The target is a TNase-like domain-containing protein from Ponticaulis sp.: MRGALFIAMGLMAGSFSLTVSASVPTSVEWVDGESGRLNGKPFRLHDVDAPEIGGVGAKLRGAQCAKEVELGFRSRAYMAKLTCGRPVHVTAEYGIDPFGRVIVDLSMDEQDLAEAGLSEGVLRGWPEEQGRDAATKPDWCE

The starting binder is an antibody Fv: VH: EVQLVESGGGLVQPGGSLRLSCAASGFTISGKYMSWVRQAPGKGLEWVATIARGAGSTYYLDSVKGRFTISRDSSKNTLYLQMNSLRAEDTAVYYCAPRLSLPSGYWGQGTLVTVSS VL: DIQMTQSPSSLSASVGDRVTITCKASQNINSSIAWYQQKPGKAPKTLIYLANILRTGVPSRFSGSGSGTDFTLTISSLQPEDFATYFCLQTNVIPLTFGQGTKVEIK

A model of the two together, with the target as the first chain:
Amino acid sequence: MRGALFIAMGLMAGSFSLTVSASVPTSVEWVDGESGRLNGKPFRLHDVDAPEIGGVGAKLRGAQCAKEVELGFRSRAYMAKLTCGRPVHVTAEYGIDPFGRVIVDLSMDEQDLAEAGLSEGVLRGWPEEQGRDAATKPDWCE
Amino acid sequence: EVQLVESGGGLVQPGGSLRLSCAASGFTISGKYMSWVRQAPGKGLEWVATIARGAGSTYYLDSVKGRFTISRDSSKNTLYLQMNSLRAEDTAVYYCAPRLSLPSGYWGQGTLVTVSS
Amino acid sequence: DIQMTQSPSSLSASVGDRVTITCKASQNINSSIAWYQQKPGKAPKTLIYLANILRTGVPSRFSGSGSGTDFTLTISSLQPEDFATYFCLQTNVIPLTFGQGTKVEIK
């Protein structure tokens, strides 16, 4: 479980009982500090942005500068450490984004994961309700 | 210790204004969903407004939209509710609370707003 | 908007009784429901969130169940300190909406 920074563990059927998908604990794999996979399905956190981890100029997940790449790996590592070995719950679903990711709030131990990331400075706010406007996307390069 | 303390309630005439404050200690409000919930005397609970974590998208009960404004000042760790064009039906104890879908904080003790001639 | 219909509006029970309170949502809210307890003159406090997860420190006599539209709060053996009003809250969509409340009186 803790041998790799973002290896997620599946949750056992006992926590699953149940009749509801949203309250069932899920395994999480982090791709960056805001997104990853929930039991294999792509997700992202609502209302936040994480620094990109892709190489500068990369087509997929490309960062704007080397500092952003460093911050992105730190952000992912923090979220992975926070959730390692712990059950994660979906607390809200907001639909699916243009890239096919389910937009969610996630919690662990009564703590919202995006709130934890914001408090640690590894995530920044990026409002969803007015569309994710490129002009309001956080600048992780300064 | 997590604590929320509301203030700014009082008696006001219809059409008047009040600004409620909610001072937080033991946690940082800028990283959290924060809400106002009200309770008319002897009645149930009613959600009023929420400010989202981070950049702060805001959401309002339809009957207060355009009259009430939720905001926060991160440097003072304080949540606000600006209430304008008050009506008798706005009479209630107003509570502030963190994210309502999670029990991650305490509600404040409330502050009474009375709108009466 | 999602309407939460809570029942009963009040009930009387003896210490040791099993108490059941229900909430019905007007549309599917998955498990996005919380249960609150409010004692006279006090702010509400969370007992249960996500339909069935007990808040840390809440006695195990409290439990929640249900999904979709039909939800239940159960107190398995009522204690004198459980005299209070109980509310459900849906947190699936804005506007957030409370049930009307259930006053539990000890006989």

The site is rich in acidic residues. Heavy-chain R53 and R99 form salt bridges with target D105 and D112, heavy-chain K32 pairs with target E115, and light-chain Y49 and T56 meet target E110. Alongside lie a target helix carrying L118 and a strand carrying H89 and T91. Numbering runs sequentially along each chain. Every structure and outcome here comes from computational prediction of the interface, not from measurement.

Trial 1 makes heavy-chain G31Y in CDR-H1 and outperforms the start in silico. Glycine only grazes target E115 and L118, whereas tyrosine rests against L118 and S119. The pose shifts and heavy-chain Y33 loses a backbone hydrogen bond to target E115, but covering more of the helix plausibly outweighs that. This becomes the running best.

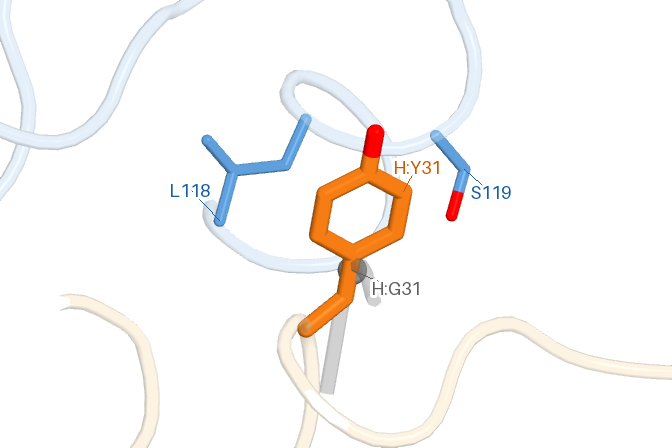
Heavy-chain G31Y beside target L118 and S119, with the old side chain gray, the new one orange and target residues blue. Only one of the repeated predictions is pictured each time, with dashes for its possible hydrogen bonds; the discussion ignores those that don't recur across predictions.

Trial 2 combines heavy-chain Y31F, R99K and S104K, and predicted binding is far weaker. No reliable pose emerges, so the new contacts are unknown. Lysine may fail to reproduce arginine's bridges to target D105 and D112, but no single mutation can be blamed, and all are dropped.

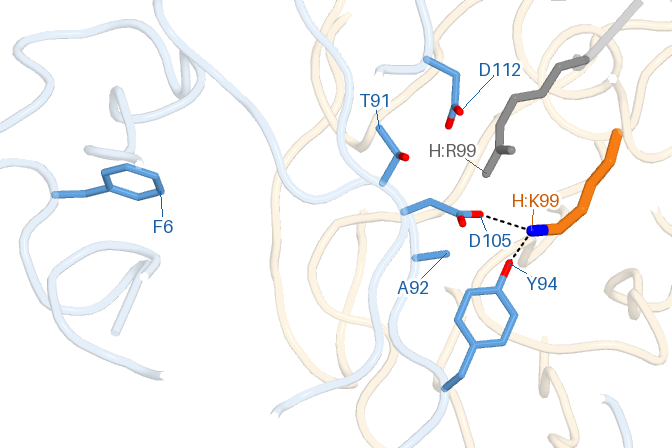
Heavy-chain R99K near target T91, Y94, D105 and D112.

Trial 3, heavy-chain A55R and P103G with light-chain I94M, underperforms in silico and is discarded. The original residues lie against target P127, E110 and the L5/F6 pair, respectively. Swapping proline for glycine could loosen CDR-H3, though the new pose is too uncertain to tell.

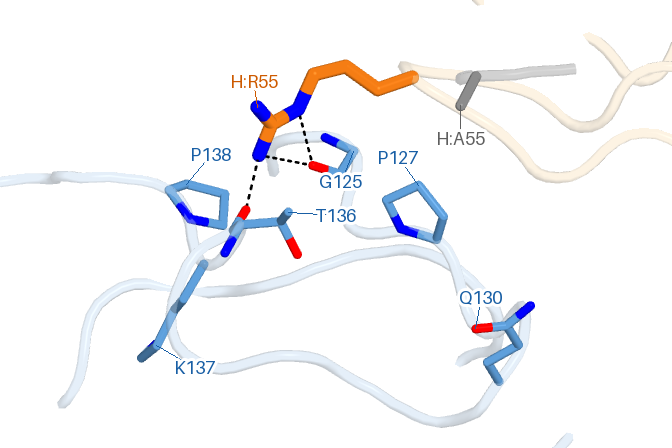
Heavy-chain A55R near target G125, P127 and Q130.

Trial 4 introduces light-chain I53K, and predicted binding is stronger. This CDR-L2 position contacts target H89 before and after, so the gain may come from the accompanying shift in pose. Heavy-chain Y33 now touches and hydrogen-bonds to target D105, and the backbone of heavy-chain A55 bonds to target D47. The lysine is kept.

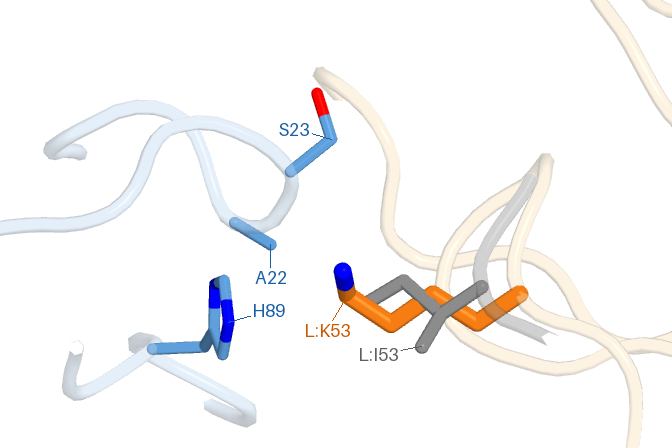
Light-chain I53K near target A22, S23 and H89.

Trial 5, light-chain L54I, leaves predicted binding about the same. Either side chain merely brushes target E110, and heavy-chain R99 loses a hydrogen bond to target T91 at no evident cost. Leucine stays.

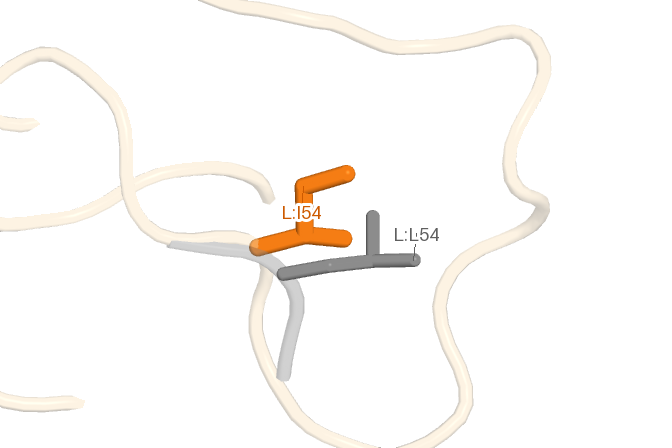
Light-chain L54I, with no target residue close enough to draw.

Trial 6 brings heavy-chain S30K, G54K and Y59F, and underperforms by a wide margin in silico. Heavy-chain position 30 has no stable contact either way, and position 54 remains marginal. Phenylalanine lacks the tyrosine hydroxyl, and both the hydrogen bond and the packing with target H46 disappear. Heavy-chain Y33 also stops packing against target D105, and heavy-chain A55 loses its contacts with target D47 and G125. These losses together may explain the drop, and the set is rejected.

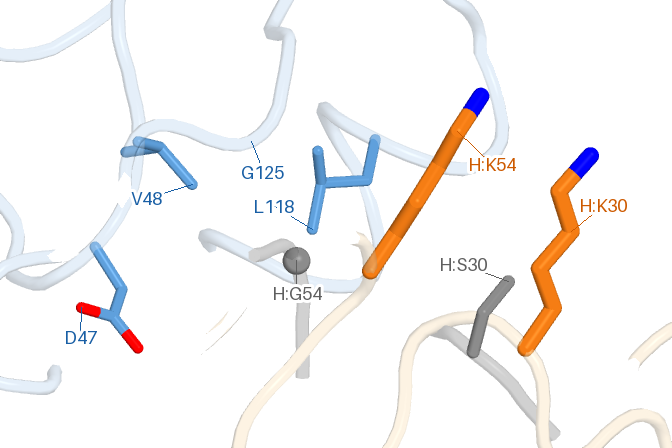
Heavy-chain G54K and S30K, shown with target D47, V48, L118 and G125.

Trial 7 tests light-chain N52F and comes out level in silico. A glancing contact with target S23 becomes a glancing contact with A22, so the ring apparently finds little to cover. The running best stands.

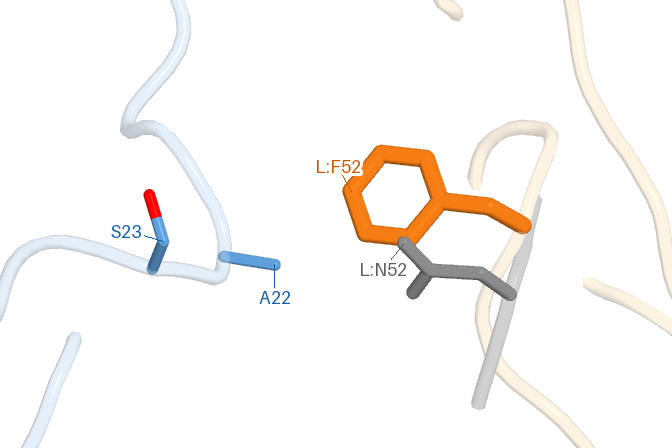
Light-chain N52F beside target A22 and S23.

Trial 8 combines heavy-chain A52E, G54F and S101N, and outperforms the running best in silico. In CDR-H2, phenylalanine settles against target L118, G125 and P127, a largely nonpolar patch that glycine hardly reaches. In CDR-H3, asparagine hydrogen-bonds to the backbone of target T91, which the shorter serine only skims. The glutamate, however, sits near the like charge of target D47.

As the pose shifts, light-chain Y49 gains a hydrogen bond to the backbone of target D109. Heavy-chain R53 loses its contacts with target H46 and L118, and heavy-chain A55 its bond to target D47. The ring and the amide are plausible contributors, though neither is isolated. All three mutations carry forward.

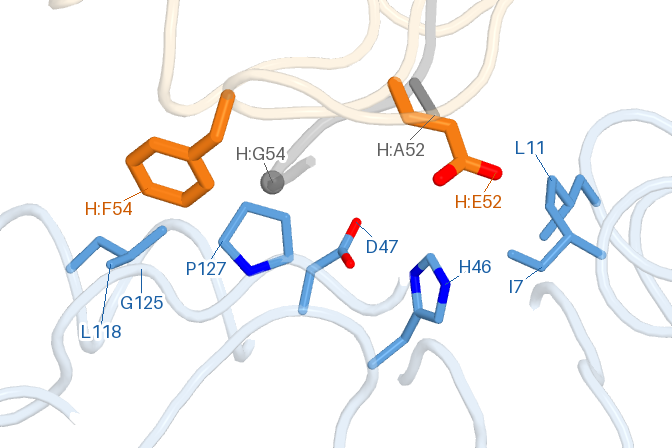
Heavy-chain G54F and A52E near target H46, D47, L118, G125 and P127, with the old binder laid onto the new pose.

With light-chain T91S in trial 9, predicted binding is essentially unchanged. The CDR-L3 threonine has no consistent partner, and serine only just reaches target A4. It is not adopted.

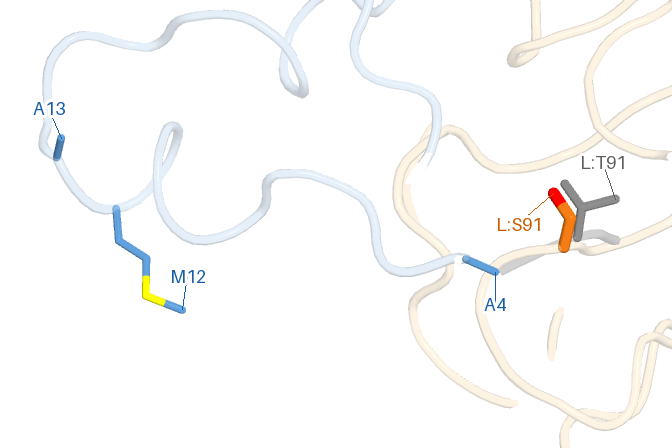
Light-chain T91S near target A4, M12 and A13.

Trial 10 makes heavy-chain Y31M, G56N and Y59D, and predicted binding is much weaker. Methionine still covers target L118 and S119, and asparagine gives up only a faint contact with target E129. Heavy-chain position 59 has no stable partner before or after, while heavy-chain R53 regains its bond to the backbone of target H46. The contacts do not explain so large a drop. None of the mutations is kept.

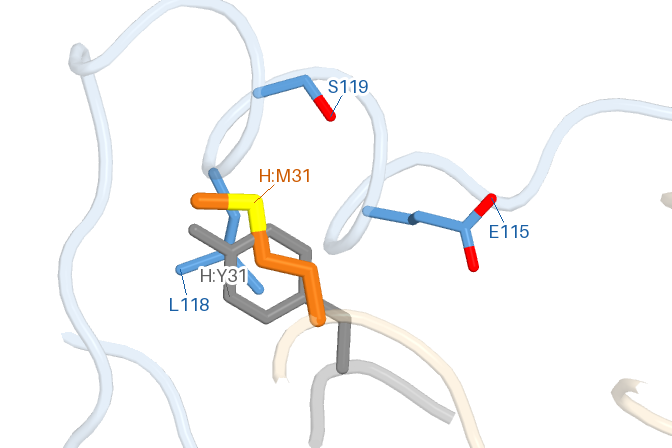
Heavy-chain Y31M beside target E115, L118 and S119.

Trial 11, heavy-chain E52L with light-chain L50M and N92W, roughly matches the running best in silico. Leucine removes the like charge near target D47, methionine keeps the contact with target H89, and tryptophan grazes target L18. The pose moves, and light-chain Y49 loses its bond to target D109. Either the repulsion is mild or its relief is offset, and the set is left behind.

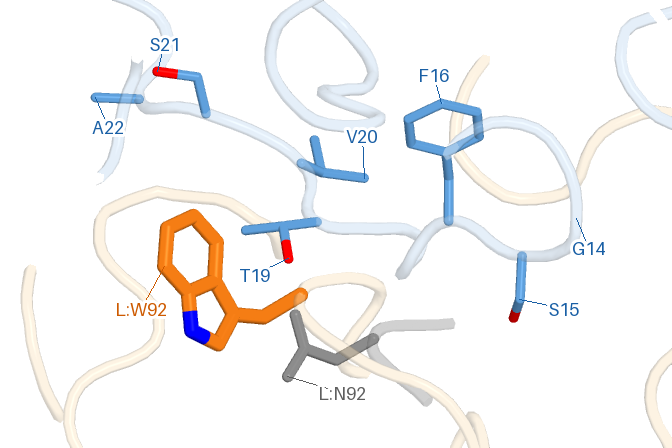
Light-chain N92W near target F16, T19, V20 and A22.

Trial 12 introduces light-chain L54H, N92H and L96H, with no appreciable change in predicted binding. Although the pose shifts, the first position still only brushes target E110, and the two CDR-L3 positions remain without lasting contacts. The histidines are not retained.

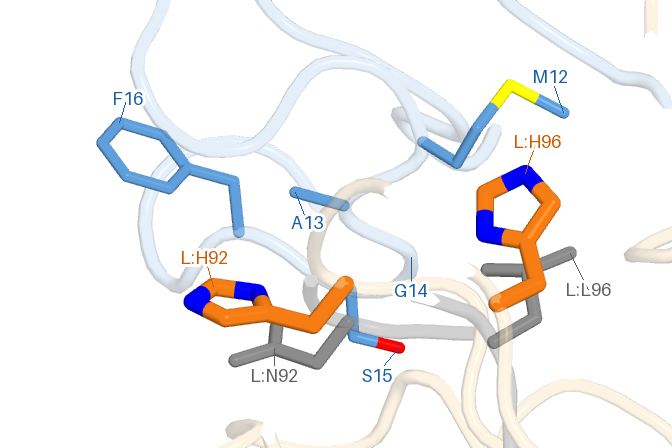
Light-chain N92H and L96H, shown with target M12 through F16.

Trial 13, light-chain V93S, also ties in silico. The pose moves, but neither side chain engages the target consistently, and valine stays.

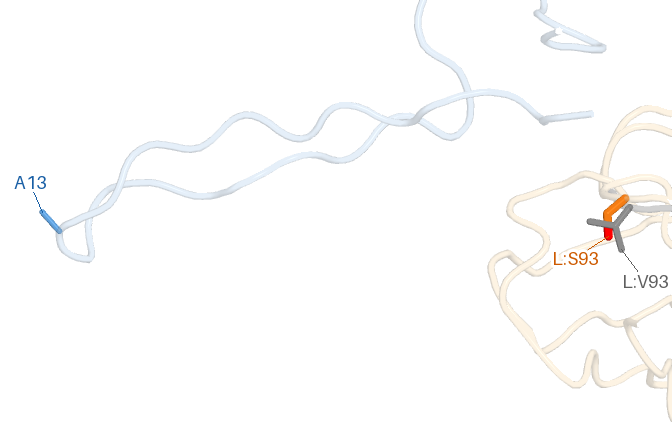
Light-chain V93S, shown with target A13.

Trial 14 combines heavy-chain Y33K and R99F with light-chain S32F, and predicted binding is stronger. The old tyrosine hydrogen-bonds to target H46, Y94 and D105, while lysine keeps the Y94 bond and forms a salt bridge with D105. Heavy-chain F99 gives up arginine's salt bridges and its bond to target T91, lying against target D112 instead. In the shifted pose, light-chain F32 covers target A22, V90 and T91, where serine has no stable contact. The new lysine may compensate for the lost arginine charge while the CDR-L1 ring adds buried surface, but their shares cannot be separated. All three are kept.

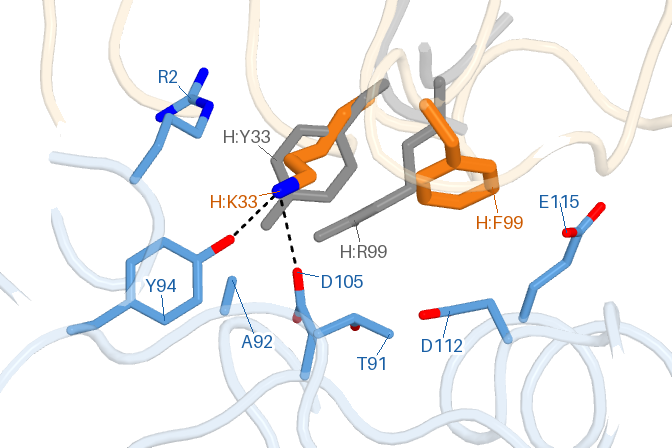
Heavy-chain Y33K and R99F near target T91, Y94, D105 and D112.

The overall best carries heavy-chain G31Y, Y33K, A52E, G54F, R99F and S101N with light-chain S32F and I53K, and far outperforms the start in silico: VH: EVQLVESGGGLVQPGGSLRLSCAASGFTISYKKMSWVRQAPGKGLEWVATIERFAGSTYYLDSVKGRFTISRDSSKNTLYLQMNSLRAEDTAVYYCAPFLNLPSGYWGQGTLVTVSS VL: DIQMTQSPSSLSASVGDRVTITCKASQNINSFIAWYQQKPGKAPKTLIYLANKLRTGVPSRFSGSGSGTDFTLTISSLQPEDFATYFCLQTNVIPLTFGQGTKVEIK

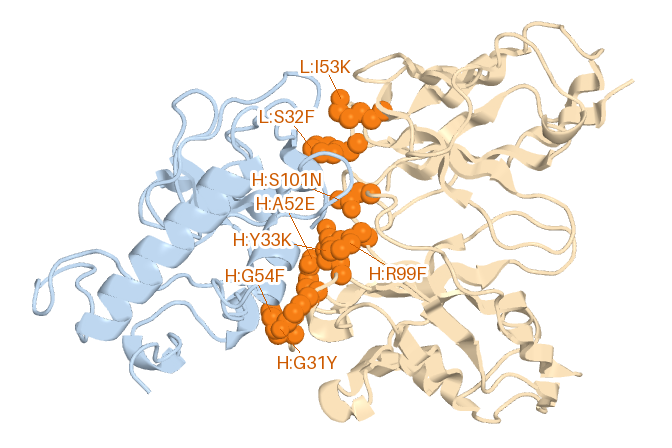
The final complex, with the target pale blue, the binder pale orange and side chains that differ from the start as orange spheres.

Against this target, the predictions favor positive charges placed directly at the acidic center: heavy-chain K33 at target D105, heavy-chain R53 at target D105 and D112, and heavy-chain K32 at target E115. Around them they favor aromatic rings in place of small residues, with heavy-chain Y31 and F54 on target L118 and light-chain F32 on target V90 and T91. Heavy-chain N101 and light-chain Y49 and T56 supply hydrogen bonds, heavy-chain F99, L102 and P103 add packing, and light-chain L50 and K53 cover target H89. Only heavy-chain G31Y and light-chain I53K show predicted gains alone, so the other mutations are supported as sets.

The predictions give no support to adding positive charge indiscriminately, and little reason to vary the loosely engaged CDR-L3. They also suggest caution with heavy-chain Y31, Y59 and P103, since every set that replaces one of them underperforms in silico, although none is tested by itself.